# A nanobody against a Herbiconiux ricin B lectin domain protein

The nanobody covers a surface made of loops and strands on a ricin B lectin domain-containing protein from Herbiconiux. A loop near the target's N-terminus presents a tryptophan and two arginines, a second loop adds a glycine, and nearby strands offer a valine, a glutamate and a glutamine.

Target sequence: MSQLTSLDRLPWRHGDRTHYEHGGQRYFLAASNGTTWVLGDGDTGRTLAILRVDENQGTQHWTLRGPAHDLSGESWLLLLAAV

Starting nanobody: QVQLVESGGGLVQAGGSLRLSCAVSGRTSSVKVTGWFRQAPGKEREFVAGIRRLGGATYVADSAKGRFTISRDNAKNSVYLQMDSLKPEDTALYYCAASLSNGVSDPPEPGDFDYWGQGTQVTVSS

Predicted starting complex, target first:
């Protein structure tokens, strides 16, 4: 199982999942489209949050939003690390 | 306006490796997807691998999965195709292509791409 810090990319193809561990918890990321990903509980399959990106003047703005999460920043990896 | 210039093609024996480069210039921030296509004589152009600007997501065609890797160097505005374990059936003219849209087909198709390079020849001998 890959650690979060070893991820260098998000999944592209609908149906592909990237699985990882962070803080003793298992997660997956699944592409919804080119700017939206589902963050899920790796053990139960439950959706935890939606990761989104928008780009303005060459700067990426990421959000991670769900019932327990309302995060934003310029690094998707840092947002996932704060889960 | 986006310009694409491929390099790195050549002649290699089966089982060998090559690294293709695609230098992207012009309005590079407008490019949402960069991909590699190939065309063998008498065949249609086919998707090989792609990389998205947002999130760095990659997609490698089934015929190349496990053998080819696509990557990006944002500082050099370049996209690379590392080709390992080459087979004679990989012989083709390889094109770099850019899409200004995040909405490409699954798998990506030539019609999804707005700009194309001139191509670089890869020849794999047995």
């Amino acid at each position: 199982m890959s650690q979060l810090t070893s991820l260098d990319r998000l999944p592209w193809r609908h149906g592909d999942r990237t699985h990882y561990e962070h803080g003793g918890q298992r997660y997956f990321l699944a592409a919804s489209n080119g700017t939206t990903w589902v963050l899920g509980d790796g053990d139960t399959g439950r959706t935890l949050a939606i990761l989104r990106v928008d780009e303005n003047q060459g700067t990426q703005h990421w959000t991670l939003r769900g019932p327990a999460h309302d995060l934003s920043g310029e690094s998707w990896l840092l947002l996932l690390a704060a889960v | 306006q986006v310009q694409l210039v491929e390099s790195g093609g050549g002649l290699v024996q089966a089982g060998g490796s090559l690294r293709l480069s695609c230098a992207v210039s012009g309005r590079t921030s407008s490019v949402k997807v960069t991909g590699w296509f190939r065309q063998a004589p008498g065949k249609e152009r086919e998707f090989v691998a792609g990389i998205r600007r947002l999130g760095g997501a990659t997609y490698v065609a089934d015929s190349a999965k496990g053998r080819f890797t696509i990557s990006r160097d944002n500082a050099k505005n370049s996209v690379y195709l590392q080709m390992d374990s080459l087979k004679p059936e990989d012989t083709a003219l390889y094109y770099c292509a850019a899409s200004l849209s995040n909405g490409v087909s699954d798998p990506p198709e030539p019609g999804d791409f707005d700009y194309w390079g001139q191509g670089t020849q890869v020849t794999v001998s047995s």

All structures and binding effects here come from computation, not measurement, and may be mistaken. Residues are numbered sequentially along each chain, without an antibody numbering scheme. Each step is compared with the working design, the best one up to that point.

## CDR3 and the strand-facing side of CDR2

Step 1 puts proline in place of Leu100, aspartate in place of Gly103 and leucine in place of Val104, all in the binder's CDR3. Of the old residues, only Val104 has a lasting contact, with target Trp12. Predicted affinity increases greatly, and this becomes the working design. Leu104 still lies against Trp12, while the other two make no persistent contact. The backbones of binder Arg53 and Gly55 gain hydrogen bonds to target Gln60, as binder Lys32 loses its salt bridge to target Glu55 and Gly55 its backbone bond to target Leu10. A change in loop shape may be responsible, but no single substitution can be credited.

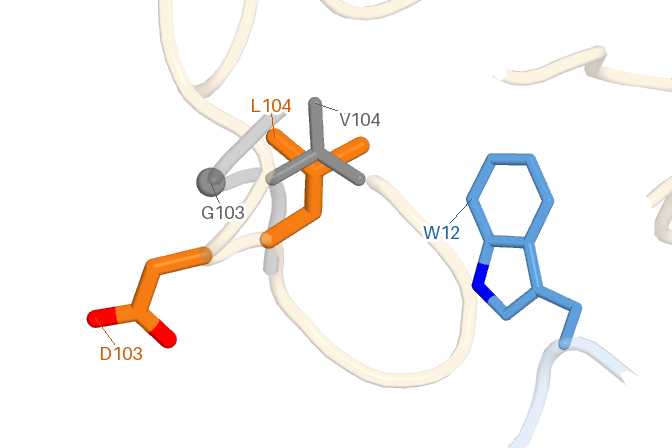
Leucine in place of Val104 and aspartate in place of Gly103 near target Trp12, with old side chains gray, new ones orange and target residues blue. The close-ups each come from a single predicted structure, whose polar contacts are dashed; the description keeps to bonds found in a majority of the models.

Step 2 tries asparagine in place of Leu54, a CDR2 residue resting against target Glu55 and Gln60. The predicted effect is strongly negative, so leucine stays. Asn54 touches target Val53 and hydrogen-bonds to the backbone of target Gly34, but leaves leucine's partners. A small polar side chain probably covers these strands too poorly.

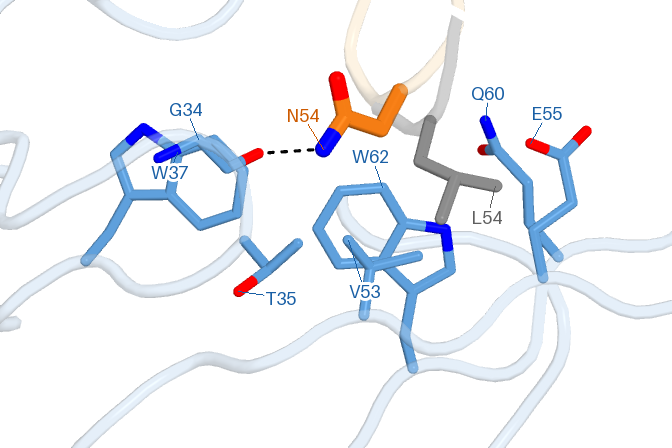
Asparagine in place of Leu54, with target Gly34, Val53, Glu55 and Gln60.

Step 3 places serine at CDR3 position 109, where glutamate has no regular partner on the target. The substitution is predicted to be neutral and is not kept. Serine finds no partner either, as suits a position outside the interface.

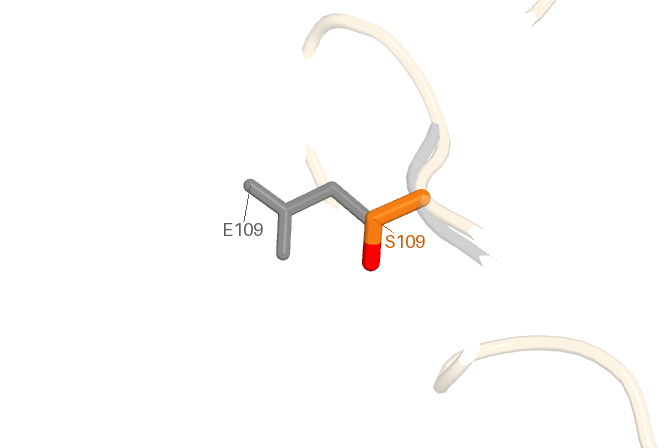
Serine in place of Glu109, with no target residue near enough to draw.

Step 4 brings glutamate in place of Arg52 and tyrosine in place of Arg53. In CDR2, Arg52 lies against target Trp12 and Gly34, and Arg53 forms a salt bridge with target Glu55. Predicted affinity decreases sharply, and both arginines stay. The variant cannot be placed reliably on the target. Losing positive charge beside Glu55 is a plausible cause, though either substitution could be at fault.

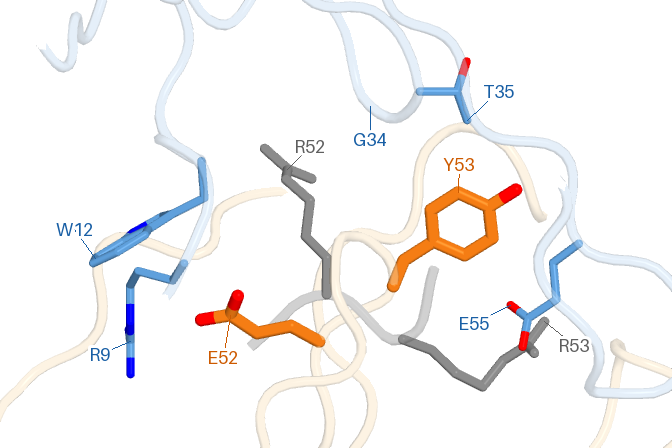
Glutamate in place of Arg52 and tyrosine in place of Arg53, with target Trp12, Gly34 and Glu55.

Step 5 introduces tyrosine in place of both Leu54 and Gly56. The leucine contacts target Glu55 and Gln60, and the glycine only grazes target Arg9. The pair is predicted to be beneficial and joins the working design. Tyr54 spreads across target Thr35, Val53, Glu55, Gln60 and Trp62 and hydrogen-bonds to Glu55, while Tyr56 just brushes target Asp8 and Arg9. Binder Gly55 regains its bond to Leu10, and the backbone bonds to Gln60 disappear. A broad ring with a hydroxyl seems well suited to the partly polar strand surface.

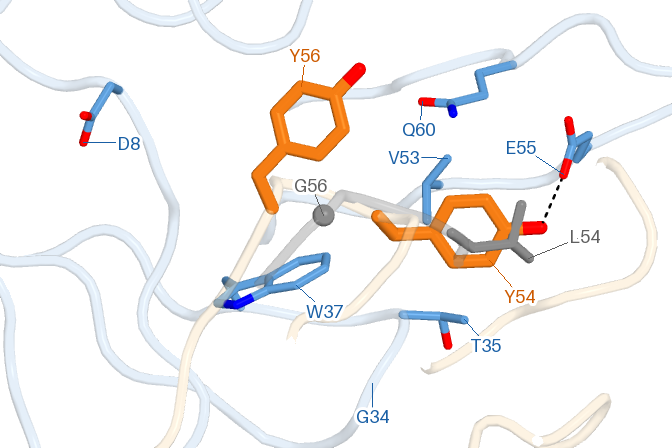
Tyrosines in place of Leu54 and Gly56, with target Asp8, Thr35, Val53, Glu55 and Gln60.

## The rim of the site and the Trp12 loop

Step 6 combines arginine in place of Lys32 with tyrosine in place of Asn102. Lys32, in CDR1, has no stable contact at this stage, and Asn102, in CDR3, skims target Gly34 and Thr35. The predicted effect is strongly negative, and neither is kept. No trustworthy binding geometry emerges, and the sparse original contacts do not explain why.

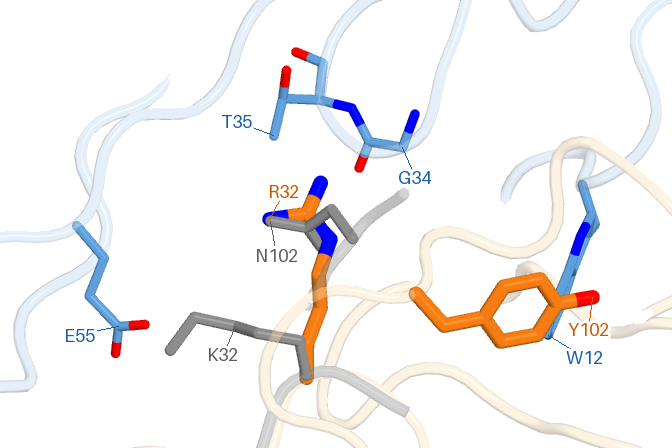
Tyrosine in place of Asn102 and arginine in place of Lys32, laid onto the earlier pose near target Gly34, Thr35 and Glu55.

Step 7 puts glycine back in place of Tyr56, which lightly touches target Asp8 and Arg9. Predicted affinity increases, and glycine is carried forward. It merely grazes Arg9, so the benefit may come from the backbone freedom glycine gives this CDR2 turn. The reversal also isolates Tyr54 as the helpful substitution in step 5.

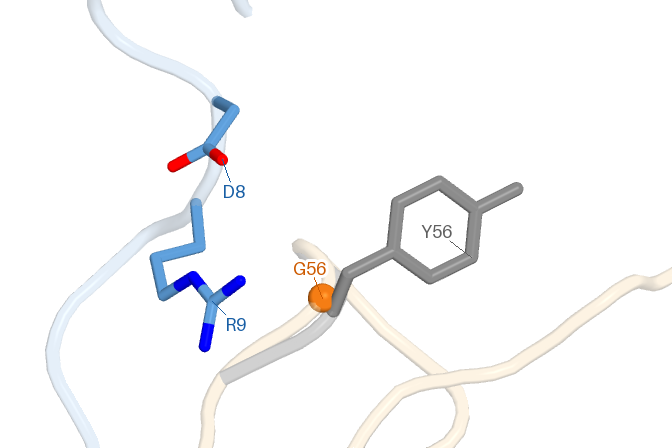
Glycine in place of Tyr56, beside target Asp8 and Arg9.

Step 8 tests leucine in place of that same Gly56, still at the edge of Arg9, and tryptophan in place of Tyr59, which lies against target Trp12 and Arg13. Together they are predicted to be highly deleterious and are dropped. The modelled complex is too uncertain to read contacts from. Leucine may strain the turn, or tryptophan may fit poorly against the target loop.

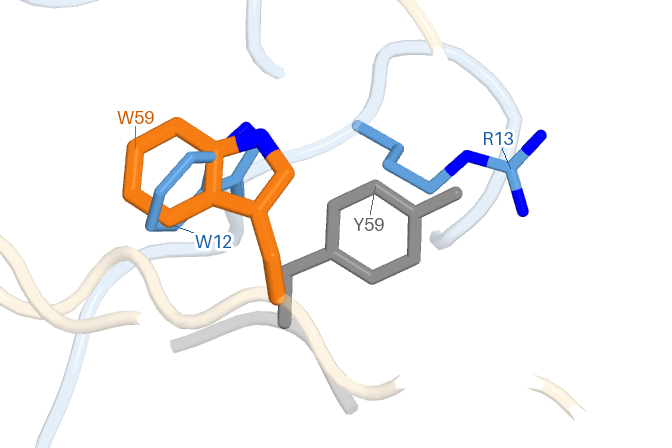
Tryptophan in place of Tyr59, laid onto the earlier pose beside target Trp12 and Arg13.

Step 9 has phenylalanine in place of Tyr59 and serine in place of Asp106. The tyrosine contacts target Trp12 and Arg13, and the CDR3 aspartate forms a salt bridge with Arg13. Predicted affinity decreases, leaving the working design unchanged. Phe59 retains both partners, but Ser106 hardly reaches Arg13. The lost charge pair is the likelier cause, although the missing hydroxyl could contribute.

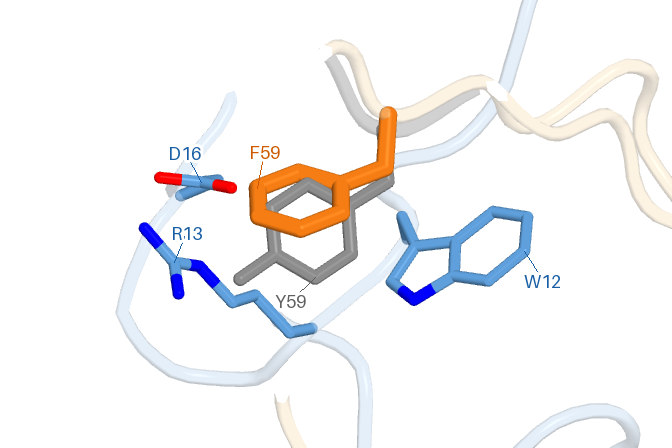
Phenylalanine in place of Tyr59, with target Trp12 and Arg13.

Step 10 sets glutamate in place of Asn102, now resting on target Gly34, and valine in place of Leu104, which leans on target Trp12. The predicted effect is positive, and both are adopted. Glu102 reaches Thr35 as well as Gly34, while Val104 only brushes Trp12. Glutamate's extra length may help it cover that loop, but the two effects are not separated.

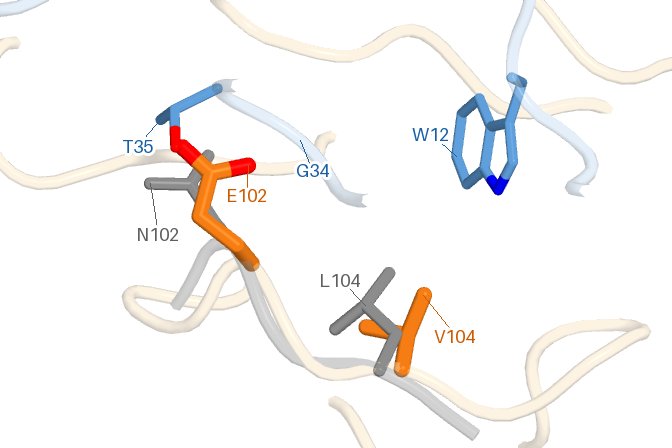
Glutamate in place of Asn102 and valine in place of Leu104, with target Trp12, Gly34 and Thr35.

Step 11 pairs isoleucine in place of Val104, at the fringe of target Trp12, with threonine in place of Asp106, the salt-bridge partner of target Arg13. This is predicted to be deleterious and is set aside. Ile104 gets no better hold on Trp12, and Thr106 touches Arg13 without a charge to offer. Binder Arg52 gains a hydrogen bond to the Trp12 backbone, apparently too little to replace the salt bridge.

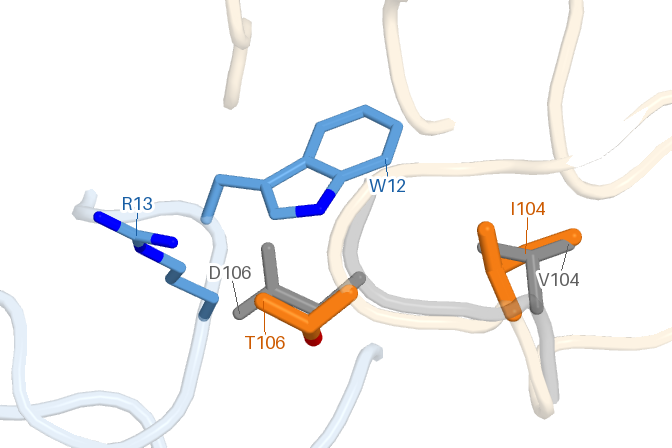
Threonine in place of Asp106 and isoleucine in place of Val104, with target Trp12 and Arg13.

## CDR2 and its neighbours around Trp12 and Glu55

Step 12 puts glycine in place of Arg53, which pairs with target Glu55, and valine in place of Ala57, which sits against target Trp12. Predicted affinity decreases steeply, so both originals remain. No dependable pose is found. Glycine cannot form the salt bridge, and branched valine may crowd Trp12; either could account for the result.

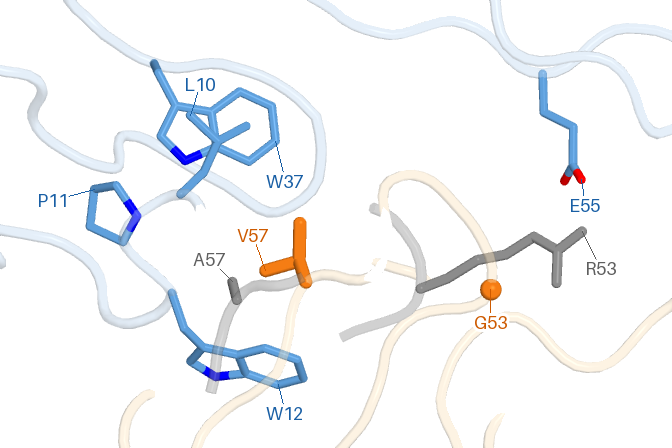
Valine in place of Ala57 and glycine in place of Arg53, with target Leu10, Pro11, Trp12 and Glu55.

In step 13, serine replaces both Gly56, which skirts target Arg9, and Asp106, which pairs with target Arg13. The predicted effect is negative, and the variant is discarded. Ser56 makes only glancing contact with Asp8 and Arg9, and Ser106 with Arg13. Every variant lacking Asp106 has now fared worse, which suggests the salt bridge matters, although each carries a second substitution.

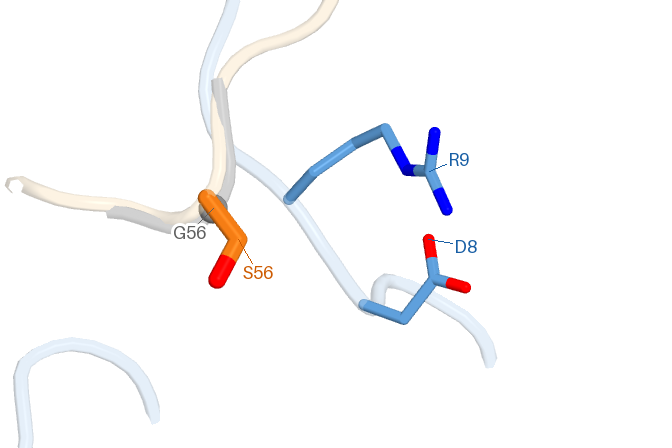
Serine in place of Gly56, beside target Asp8 and Arg9.

Step 14 changes only the alanine against target Trp12, with proline in place of Ala57. It is predicted to be severely deleterious, and alanine stays. The binder's placement becomes uncertain. Proline adds bulk and constrains the backbone, so, taken with the valine variant, this suggests a snug site suited to a small residue.

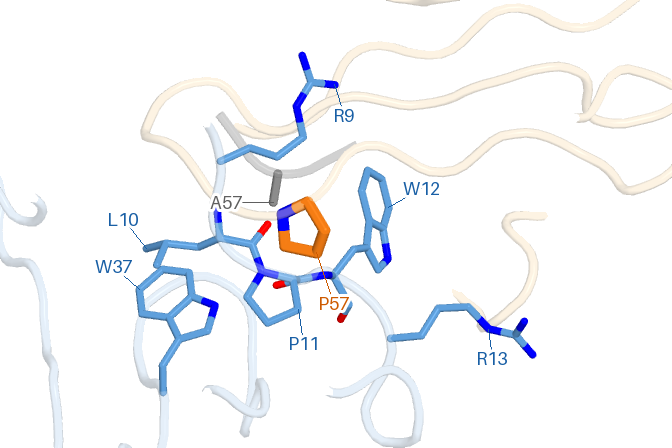
Proline in place of Ala57, laid onto the earlier pose near target Leu10, Pro11 and Trp12.

Step 15 uses tyrosine in place of Lys32, threonine in place of Val33 and tryptophan in place of Tyr59. Lys32 grazes target Glu55, Val33 contacts target Trp12, and Tyr59 meets Trp12 and Arg13, here hydrogen-bonding to the latter. Predicted affinity decreases, and none is retained. Tyr32 reaches target Gly34, but Thr33 lets go of Trp12 and Trp59 loses Arg13. Other contacts shift in both directions, and a looser grip on the Trp12 loop probably outweighs the gains.

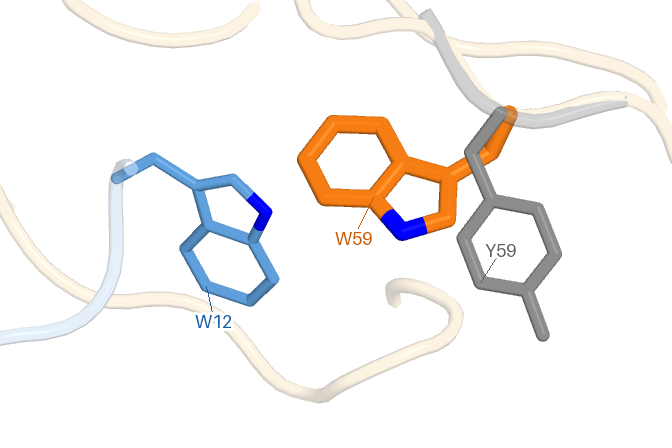
Tryptophan in place of Tyr59 beside target Trp12, with the old binder laid onto the new pose.

Step 16 tries histidine in place of Tyr54, whose ring spans target Thr35, Val53, Glu55, Gln60 and Trp62 and whose hydroxyl can bond to Glu55. The predicted effect is strongly negative, and tyrosine stays. His54 keeps a hydrogen bond to Glu55 and touches Val53 and Gln60, but no longer reaches Thr35 or Trp62. As with asparagine, a hydrogen bond seems unable to make up for lost coverage.

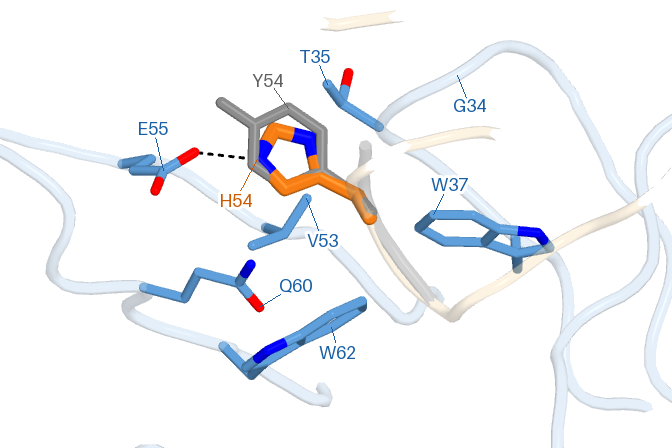
Histidine in place of Tyr54, with target Thr35, Val53, Glu55, Gln60 and Trp62.

## The whole interface

The best design overall comes from step 10. It differs from the start by Tyr54, Pro100, Glu102 and Asp103, with a confidently modelled interface and a large increase in predicted affinity.

Final nanobody: QVQLVESGGGLVQAGGSLRLSCAVSGRTSSVKVTGWFRQAPGKEREFVAGIRRYGGATYVADSAKGRFTISRDNAKNSVYLQMDSLKPEDTALYYCAASPSEDVSDPPEPGDFDYWGQGTQVTVSS

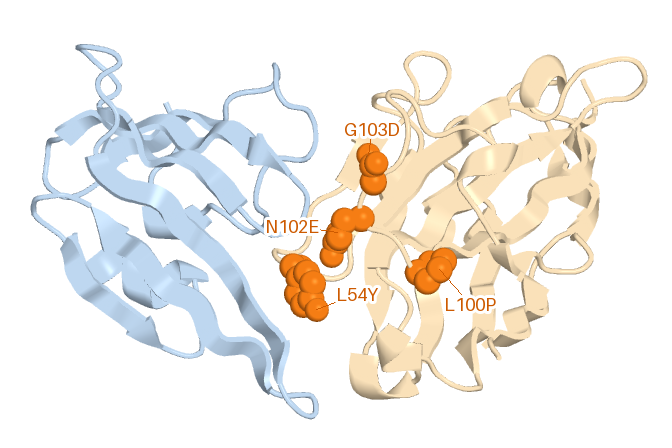
The final complex, with the target pale blue, the binder pale orange and side chains that differ from the start as orange spheres.

The predictions favor a binder that surrounds target Trp12, here with Val33, Arg52, a small Ala57, Tyr59 and Pro108. Along the same target loop, binder Gly55 bonds to the Leu10 backbone and Thr58 to Arg9. On the strands, the predictions favor a large aromatic with a hydrogen-bonding tip at binder position 54. They also support complementary charges, binder Arg53 for target Glu55 and binder Asp106 for target Arg13, though neither is tested alone. Glu102 suits the target's Gly34 and Thr35 loop, while Pro100 and Asp103 are carried along without a demonstrated individual role.

The clearest things to avoid, by these predictions, are smaller polar residues at binder position 54, tyrosine in place of Gly56 and proline at 57. Variants that remove either salt bridge or replace Tyr59 are also disfavored, although each includes other substitutions.